# A minibinder for a dynein light chain

A tryptophan in the middle of a strand is the landmark of this site on dynein light chain from Hepatospora eriocheir. A helix and several loops surround it, and the binder is a 93-residue miniprotein. All structures and effects on binding here come from a computer model's assessment of the interface, and none is measured.

Target sequence: MGEVKKIKFKSKNVKKILLDFVLEIFANFKEESLPERVNIIKDKLDEKFDGGWNVWCGKHITGVCTYITRTFIEFEHDEVFYTIYQTYTPK

Starting binder: GKKRYIIRIYDANENLLEEMEFSSEEEFEKAKKKLKKEAVEEVKEKIEKGEIEEENVIYGQGYYPPFGPSAEVEMIEDIDSSFIIILQFQIVN

Predicted complex (target, then binder):
Amino acid sequence: MGEVKKIKFKSKNVKKILLDFVLEIFANFKEESLPERVNIIKDKLDEKFDGGWNVWCGKHITGVCTYITRTFIEFEHDEVFYTIYQTYTPK
Amino acid sequence: GKKRYIIRIYDANENLLEEMEFSSEEEFEKAKKKLKKEAVEEVKEKIEKGEIEEENVIYGQGYYPPFGPSAEVEMIEDIDSSFIIILQFQIVN
């Protein structure tokens, strides 16, 4: 039993299907440790949406690299920041 | 074609510490899973010992441009840049 924290989004131009999928994953696995959350989000995105996904989390992350348009998701939950985006898809 | 399955471990300065090659995708995937888990456990131990602060840790999986577009990485980083684990996972055709 504990306090439920709200997700704070910063993403503006992202495909809705991607955002909805990430939110569903996060809702189901937010009790896992941070490294496990990263692993789960990455694996499920690579499985469903053509690999090439990058997932980062921490209290102090900033900066991004070049990404495929409309795939950049950034949100905050419980003072932890998440940055998710798709880059070059191998093969 | 015959593929090569390679895992590399790097330090914070991107110096190669270890390189492992596997004969099959199965052994490569098993090693990848094991090494990812060991890296997390090492970070957890350092946090418990007070050697790094949990608040400063960044966890990431994806692609790291200096290694090129085809090499996937797992990176666990202290934002003070005093400690980092970089695992690189590569399949070469």

Each trial modifies the best design so far and is compared with it. Residues belong to the binder unless marked as the target's.

## The central strand and its flanks

Q: What does Q61->K do to the starting design?

A: The calculation is indifferent, and Q61 stays. Lysine keeps the hydrogen bond to target N39 and the backbone pairing with target V55. It gains a salt bridge to target D43 but leaves target V38, perhaps an even trade.

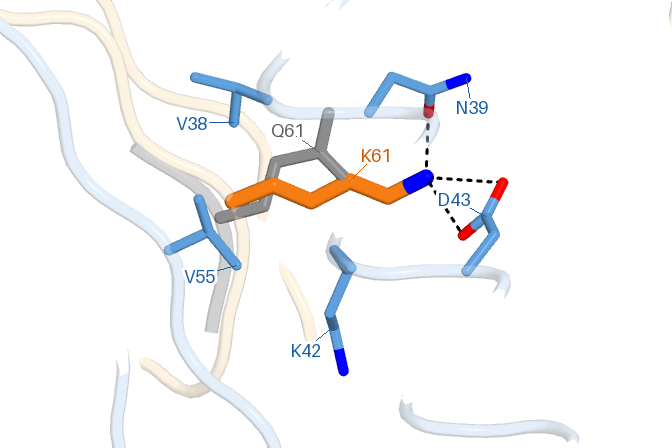
Q61->K beside target V38, N39, K42, D43 and V55, with the old side chain gray, the new one orange and the target blue. Only one of the repeated predictions is pictured each time, with dashes for its possible hydrogen bonds; the text follows the consensus of the predictions, so the two can differ.

Q: How does V40->S + Y63->K + P69->F fare?

A: It is a large predicted loss. V40, Y63 and P69 rest against target P35, G52 and Y88, respectively. The variant cannot be placed reliably, so lost nonpolar contact is only a possible cause.

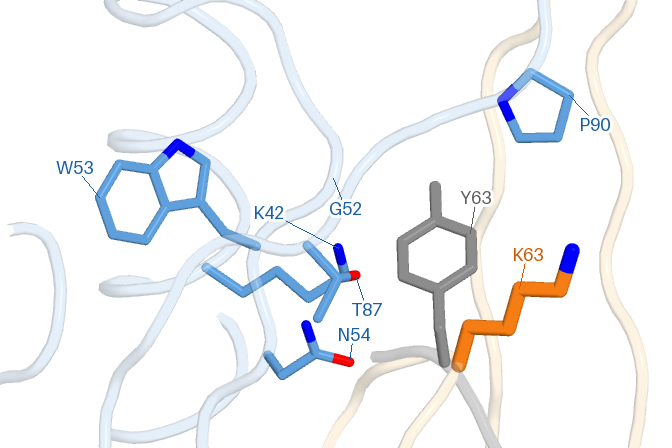
Y63->K near target K42, G52, W53 and N54.

Q: What follows from K44->E + E74->F + S82->G?

A: The set is predicted to boost binding and is kept. F74 grazes target N39, while positions 44 and 82 make no lasting contact. Y63 gains target Y88, but Q61 loses target V38 and N39. These shifts do not clearly explain the gain.

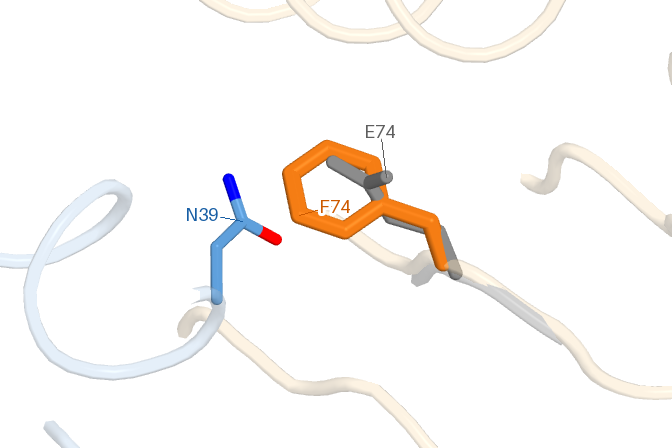
E74->F beside target N39.

Q: What about Q61->K + E77->R + D80->K?

A: This is superior by the score and carries forward. K61 restores the hydrogen bond to target N39 and forms a salt bridge with target D43. R77 and K80 make no consistent contact. Since Q61->K alone was neutral earlier, its companions or the changed background may matter.

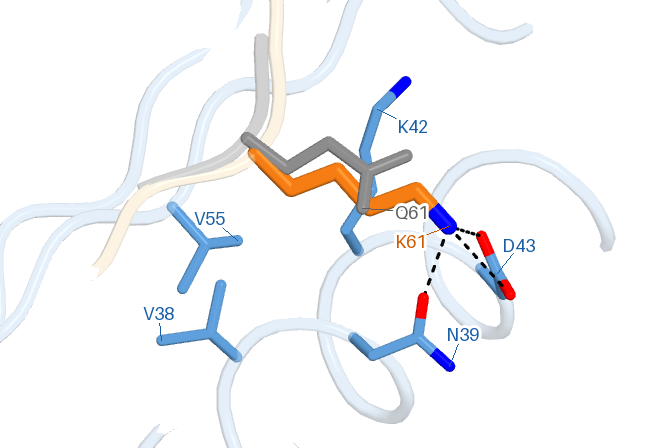
Q61->K among target V38, N39, K42, D43 and V55.

## Along the paired strands

Q: What happens with E55->Q + N56->L + Y59->F?

A: The calculation strongly disfavors it. E55 and N56 lie by target H60, while Y59 covers target L34 and P35 and pairs its backbone with target C57. With no dependable model of the variant, the missing hydroxyl cannot be singled out.

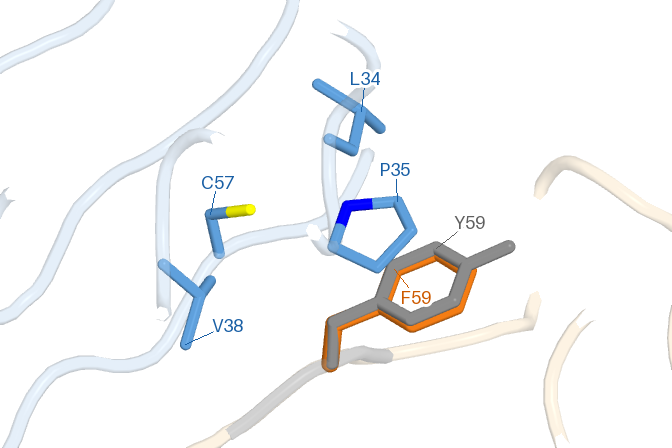
Y59->F near target L34, P35, V38 and C57.

Q: How does I58->E + G62->H + Y63->N compare?

A: It is predicted to destabilize the complex greatly. Position 58 trades target I61 for target H60, H62 presses against target N54 and W56, and E72 loses its salt bridge to target K42. N63 hydrogen-bonds to target K42 and G52, which apparently cannot offset the disruption.

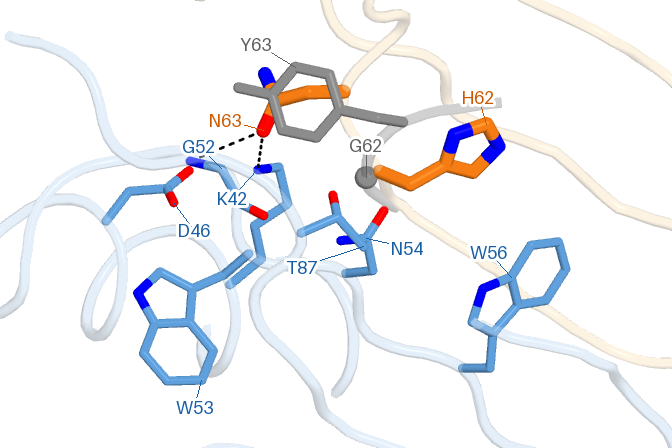
Y63->N and G62->H near target K42, G52, N54 and W56.

Q: What comes of Y59->D + E72->Y + F74->L?

A: Binding is predicted to diminish sharply, and no reliable arrangement emerges. Aspartate would put a charge beside nonpolar target L34 and P35, while Y72 cannot form a salt bridge with target K42. Either could contribute, as could losing the F74 ring.

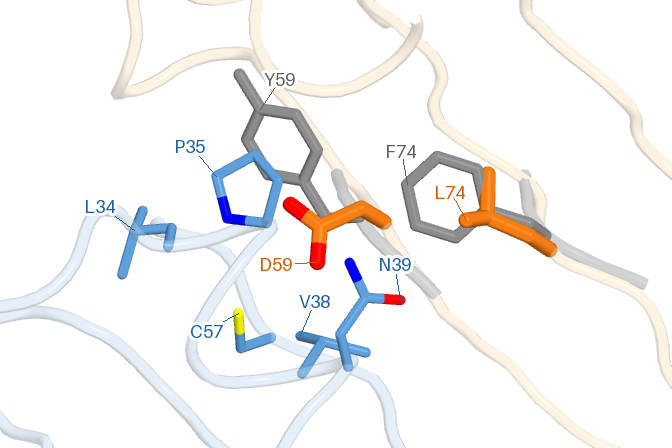
Y59->D and F74->L near target L34, P35, N39 and C57.

Q: And G60->V + K61->P + G62->R?

A: This is far inferior by the score, with no trustworthy placement. Proline lacks the amide hydrogen used in strand pairing, here with target V55. Replacing the flanking glycines may also crowd the target's strand.

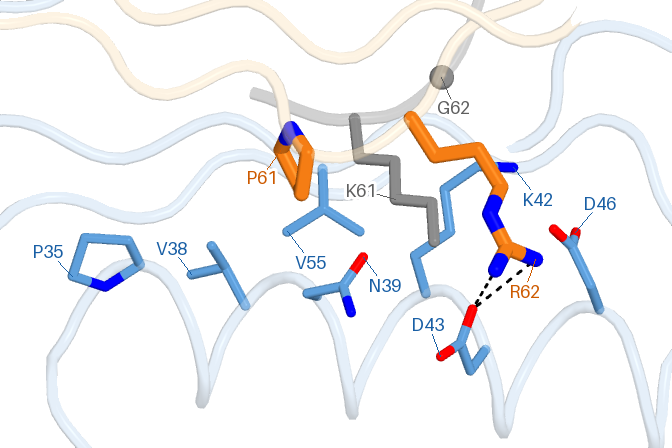
K61->P and G62->R near target N39, K42, D43 and V55.

## The loops and the neighboring strand

Q: What is the effect of E14->Y + E53->K + G68->P?

A: Predicted binding is essentially unchanged, and the set is dropped. None of these loop positions holds the target before or after. Y63 gains a hydrogen bond to target K42, without evident benefit.

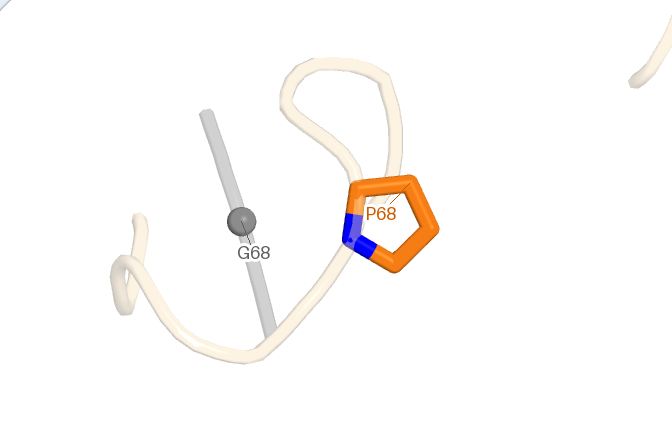
G68->P, with no target residue close enough to draw.

Q: Where does I58->L + P69->I + E72->D land?

A: It is a predicted loss. L58 adds contact with target W56 and G58, but I69 only brushes target Y88, and K61 loses its hydrogen bond to target N39. D72 gives up the salt bridge to target K42, probably because aspartate is shorter.

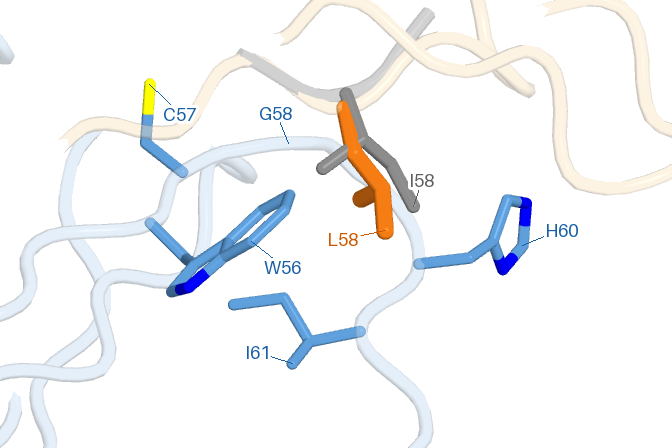
I58->L beside target W56, G58, H60 and I61.

Q: How about I58->A + Y63->H + E72->K?

A: The calculation disfavors it. H63 gains hydrogen bonds to target K42 and Y88, but little A58 scarcely reaches target I61, and K72 cannot pair with the like-charged target K42. The losses seem to outweigh the gains.

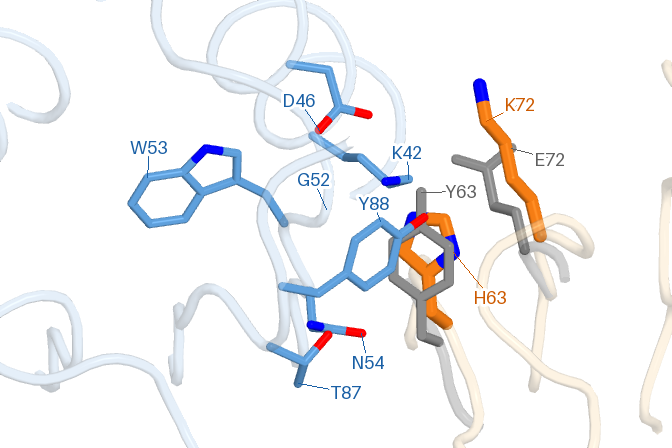
Y63->H and E72->K near target K42, D46, G52 and Y88.

Q: What does K36->M + S70->D + M75->W bring?

A: It is predicted to stabilize the complex and becomes the best design so far. Like the methionine it replaces, W75 lies against target W56, and its broad ring may cover that tryptophan better. M36 gives up a hydrogen bond to target N39, D70 makes no stable contact, and R77 now hydrogen-bonds to the backbone of target T62. No substitution can claim sole credit.

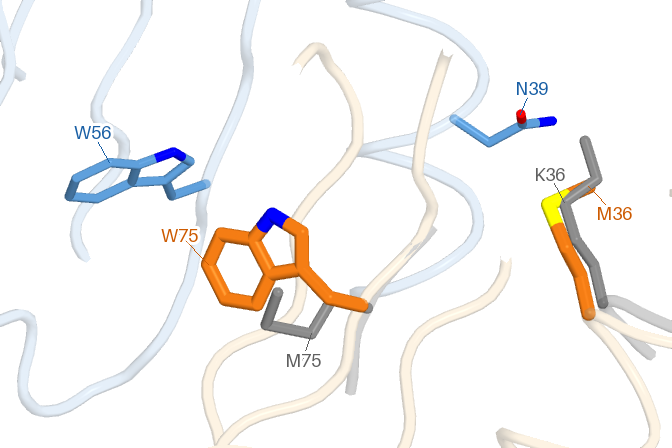
M75->W and K36->M with target W56 and N39.

Q: What results from V40->I + K61->E + Y63->H?

A: A large predicted loss results. I40 still meets target P35, H63 trades target G52 for target Y88, and R77 lets go of target T62. E61 keeps its hydrogen bonds but sets a negative charge near target D43, where repulsion plausibly replaces attraction.

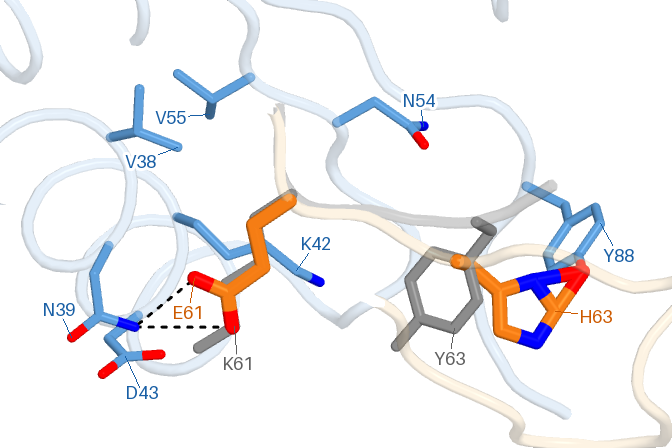
K61->E and Y63->H near target N39, D43, N54 and Y88.

## The target's tail and helix face

Q: How is A12->S + P69->Y + I79->T judged?

A: The calculation favors it, and it is retained. P69 no longer has a consistent partner in this background, whereas Y69 reaches target T87 and T89. That added surface is the likeliest explanation, since S12 makes no contact and T79 has less contact with target H60 than isoleucine did.

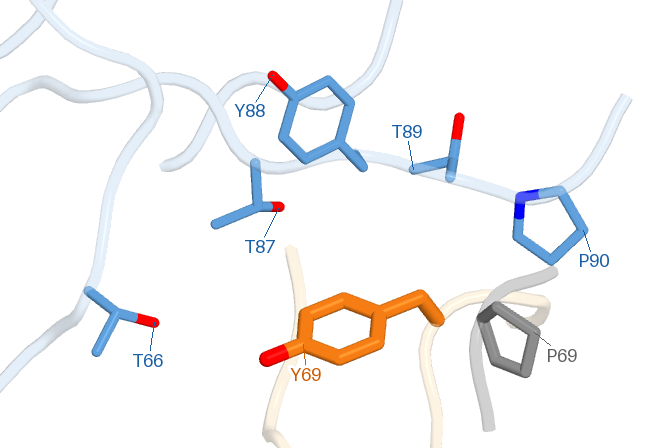
P69->Y near target T87, Y88, T89 and P90.

Q: What about N56->S + Y69->N + R77->K?

A: It is inferior by the score. N69 hydrogen-bonds to the backbone of target Y88 but leaves target T87 and T89. K77 loses target T62, perhaps lacking arginine's reach, and both S56 and E55 lose touch with target H60.

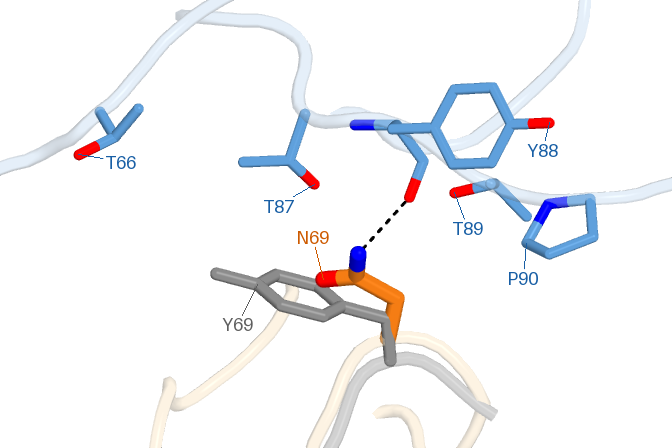
Y69->N near target T87, Y88 and T89.

Q: What does K61->R do alone?

A: It is predicted to boost binding and is kept. Arginine retains the hydrogen bonds to target N39 and V55 and adds contact with target V38, which Y59 now also reaches. The gain comes despite losing the salt bridge to target D43 and approaching the positive target K42, suggesting that fit against the helix matters more than that charge pair.

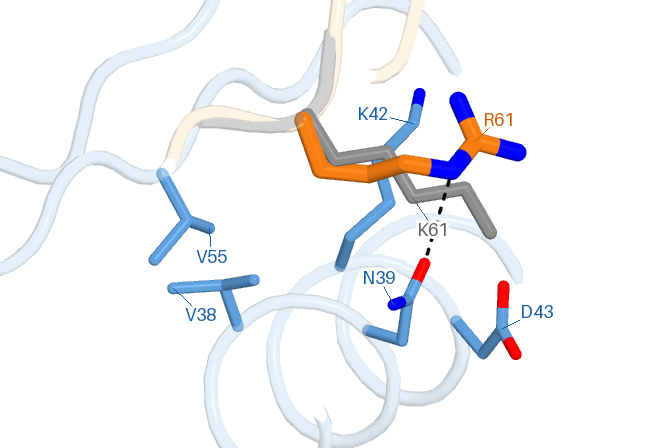
K61->R among target V38, N39, K42, D43 and V55.

Q: How does Y63->Q + Y69->V + R77->Q perform?

A: It is predicted to destabilize the complex severely. Q63 keeps a backbone hydrogen bond to target N54 but loses target G52, and V69 shifts to target Y88. Neither meets target T87 or T89 as the tyrosines did, and Q77 releases target T62. Together these losses probably loosen the interface's edges.

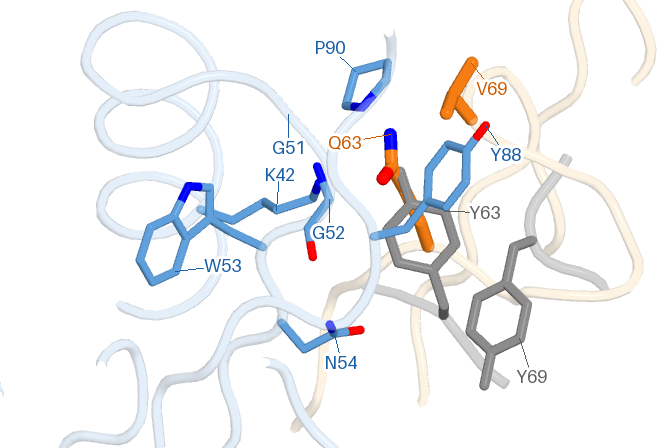
Y63->Q and Y69->V near target G52, N54 and Y88.

Q: What happens with G62->K + Y63->F + R77->L?

A: Binding is predicted to diminish greatly. K62 adds bulk against target N54, F63 keeps target G52 but loses target T87 and T89, and L77 cannot hydrogen-bond to target T62. R61 gains a salt bridge to target D43, seemingly too little compensation.

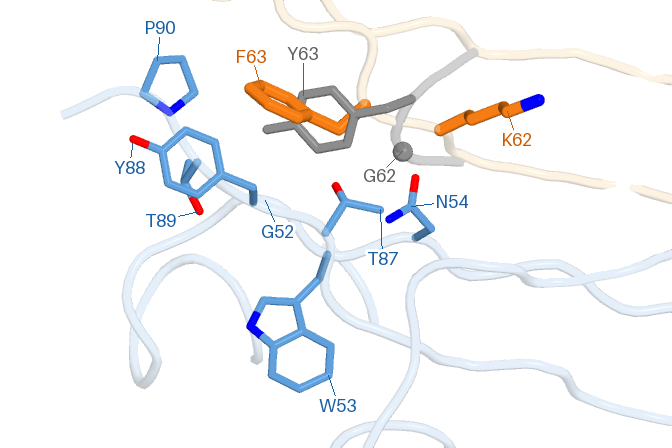
Y63->F and G62->K near target G52, N54, T87 and T89.

## What this target wants

The overall best is the design produced by K61->R, which includes every earlier retained set. It is far superior to the start by the score, and its interface is modelled with confidence.

Final binder: GKKRYIIRIYDSNENLLEEMEFSSEEEFEKAKKKLMKEAVEEVEEKIEKGEIEEENVIYGRGYYPPFGYDAEVFWIRDTKSGFIIILQFQIVN

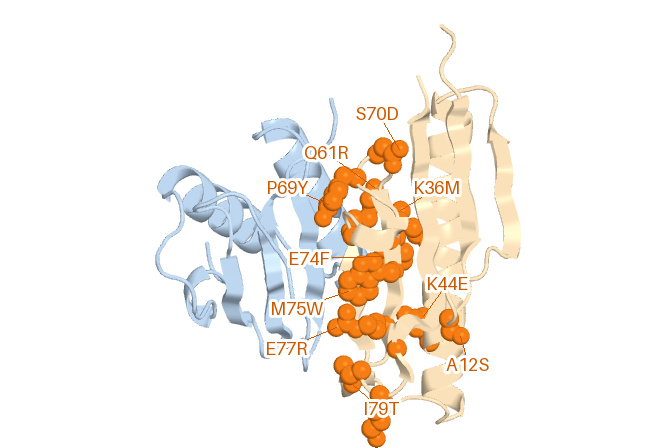
The final complex, with the target pale blue, the binder pale orange and side chains that differ from the start as orange spheres.

The predictions favor a binder strand whose backbone pairs with target C57 and V55 through positions 59 and 61. Y59 covers target L34, P35 and V38. Position 61 suits a long hydrogen-bond donor for target N39, with arginine preferred over lysine in the only substitution that brought a gain on its own.

The remaining preferences are less certain because they come from grouped substitutions. They point to nonpolar V40 and F74 on target P35, I58 on target I61, and a broad W75 ring on target W56. Tyrosines at 63 and 69 suit target T87 and T89, glutamate at 72 reaches target K42, and arginine at 77 hydrogen-bonds to target T62.

The calculations argue against proline or an acid at 61, a charge at 58 or 59, bulk in place of G60 or G62, and replacing Y63, E72 or R77. An extra hydrogen bond or salt bridge does not reliably improve predicted binding, especially when it costs close packing.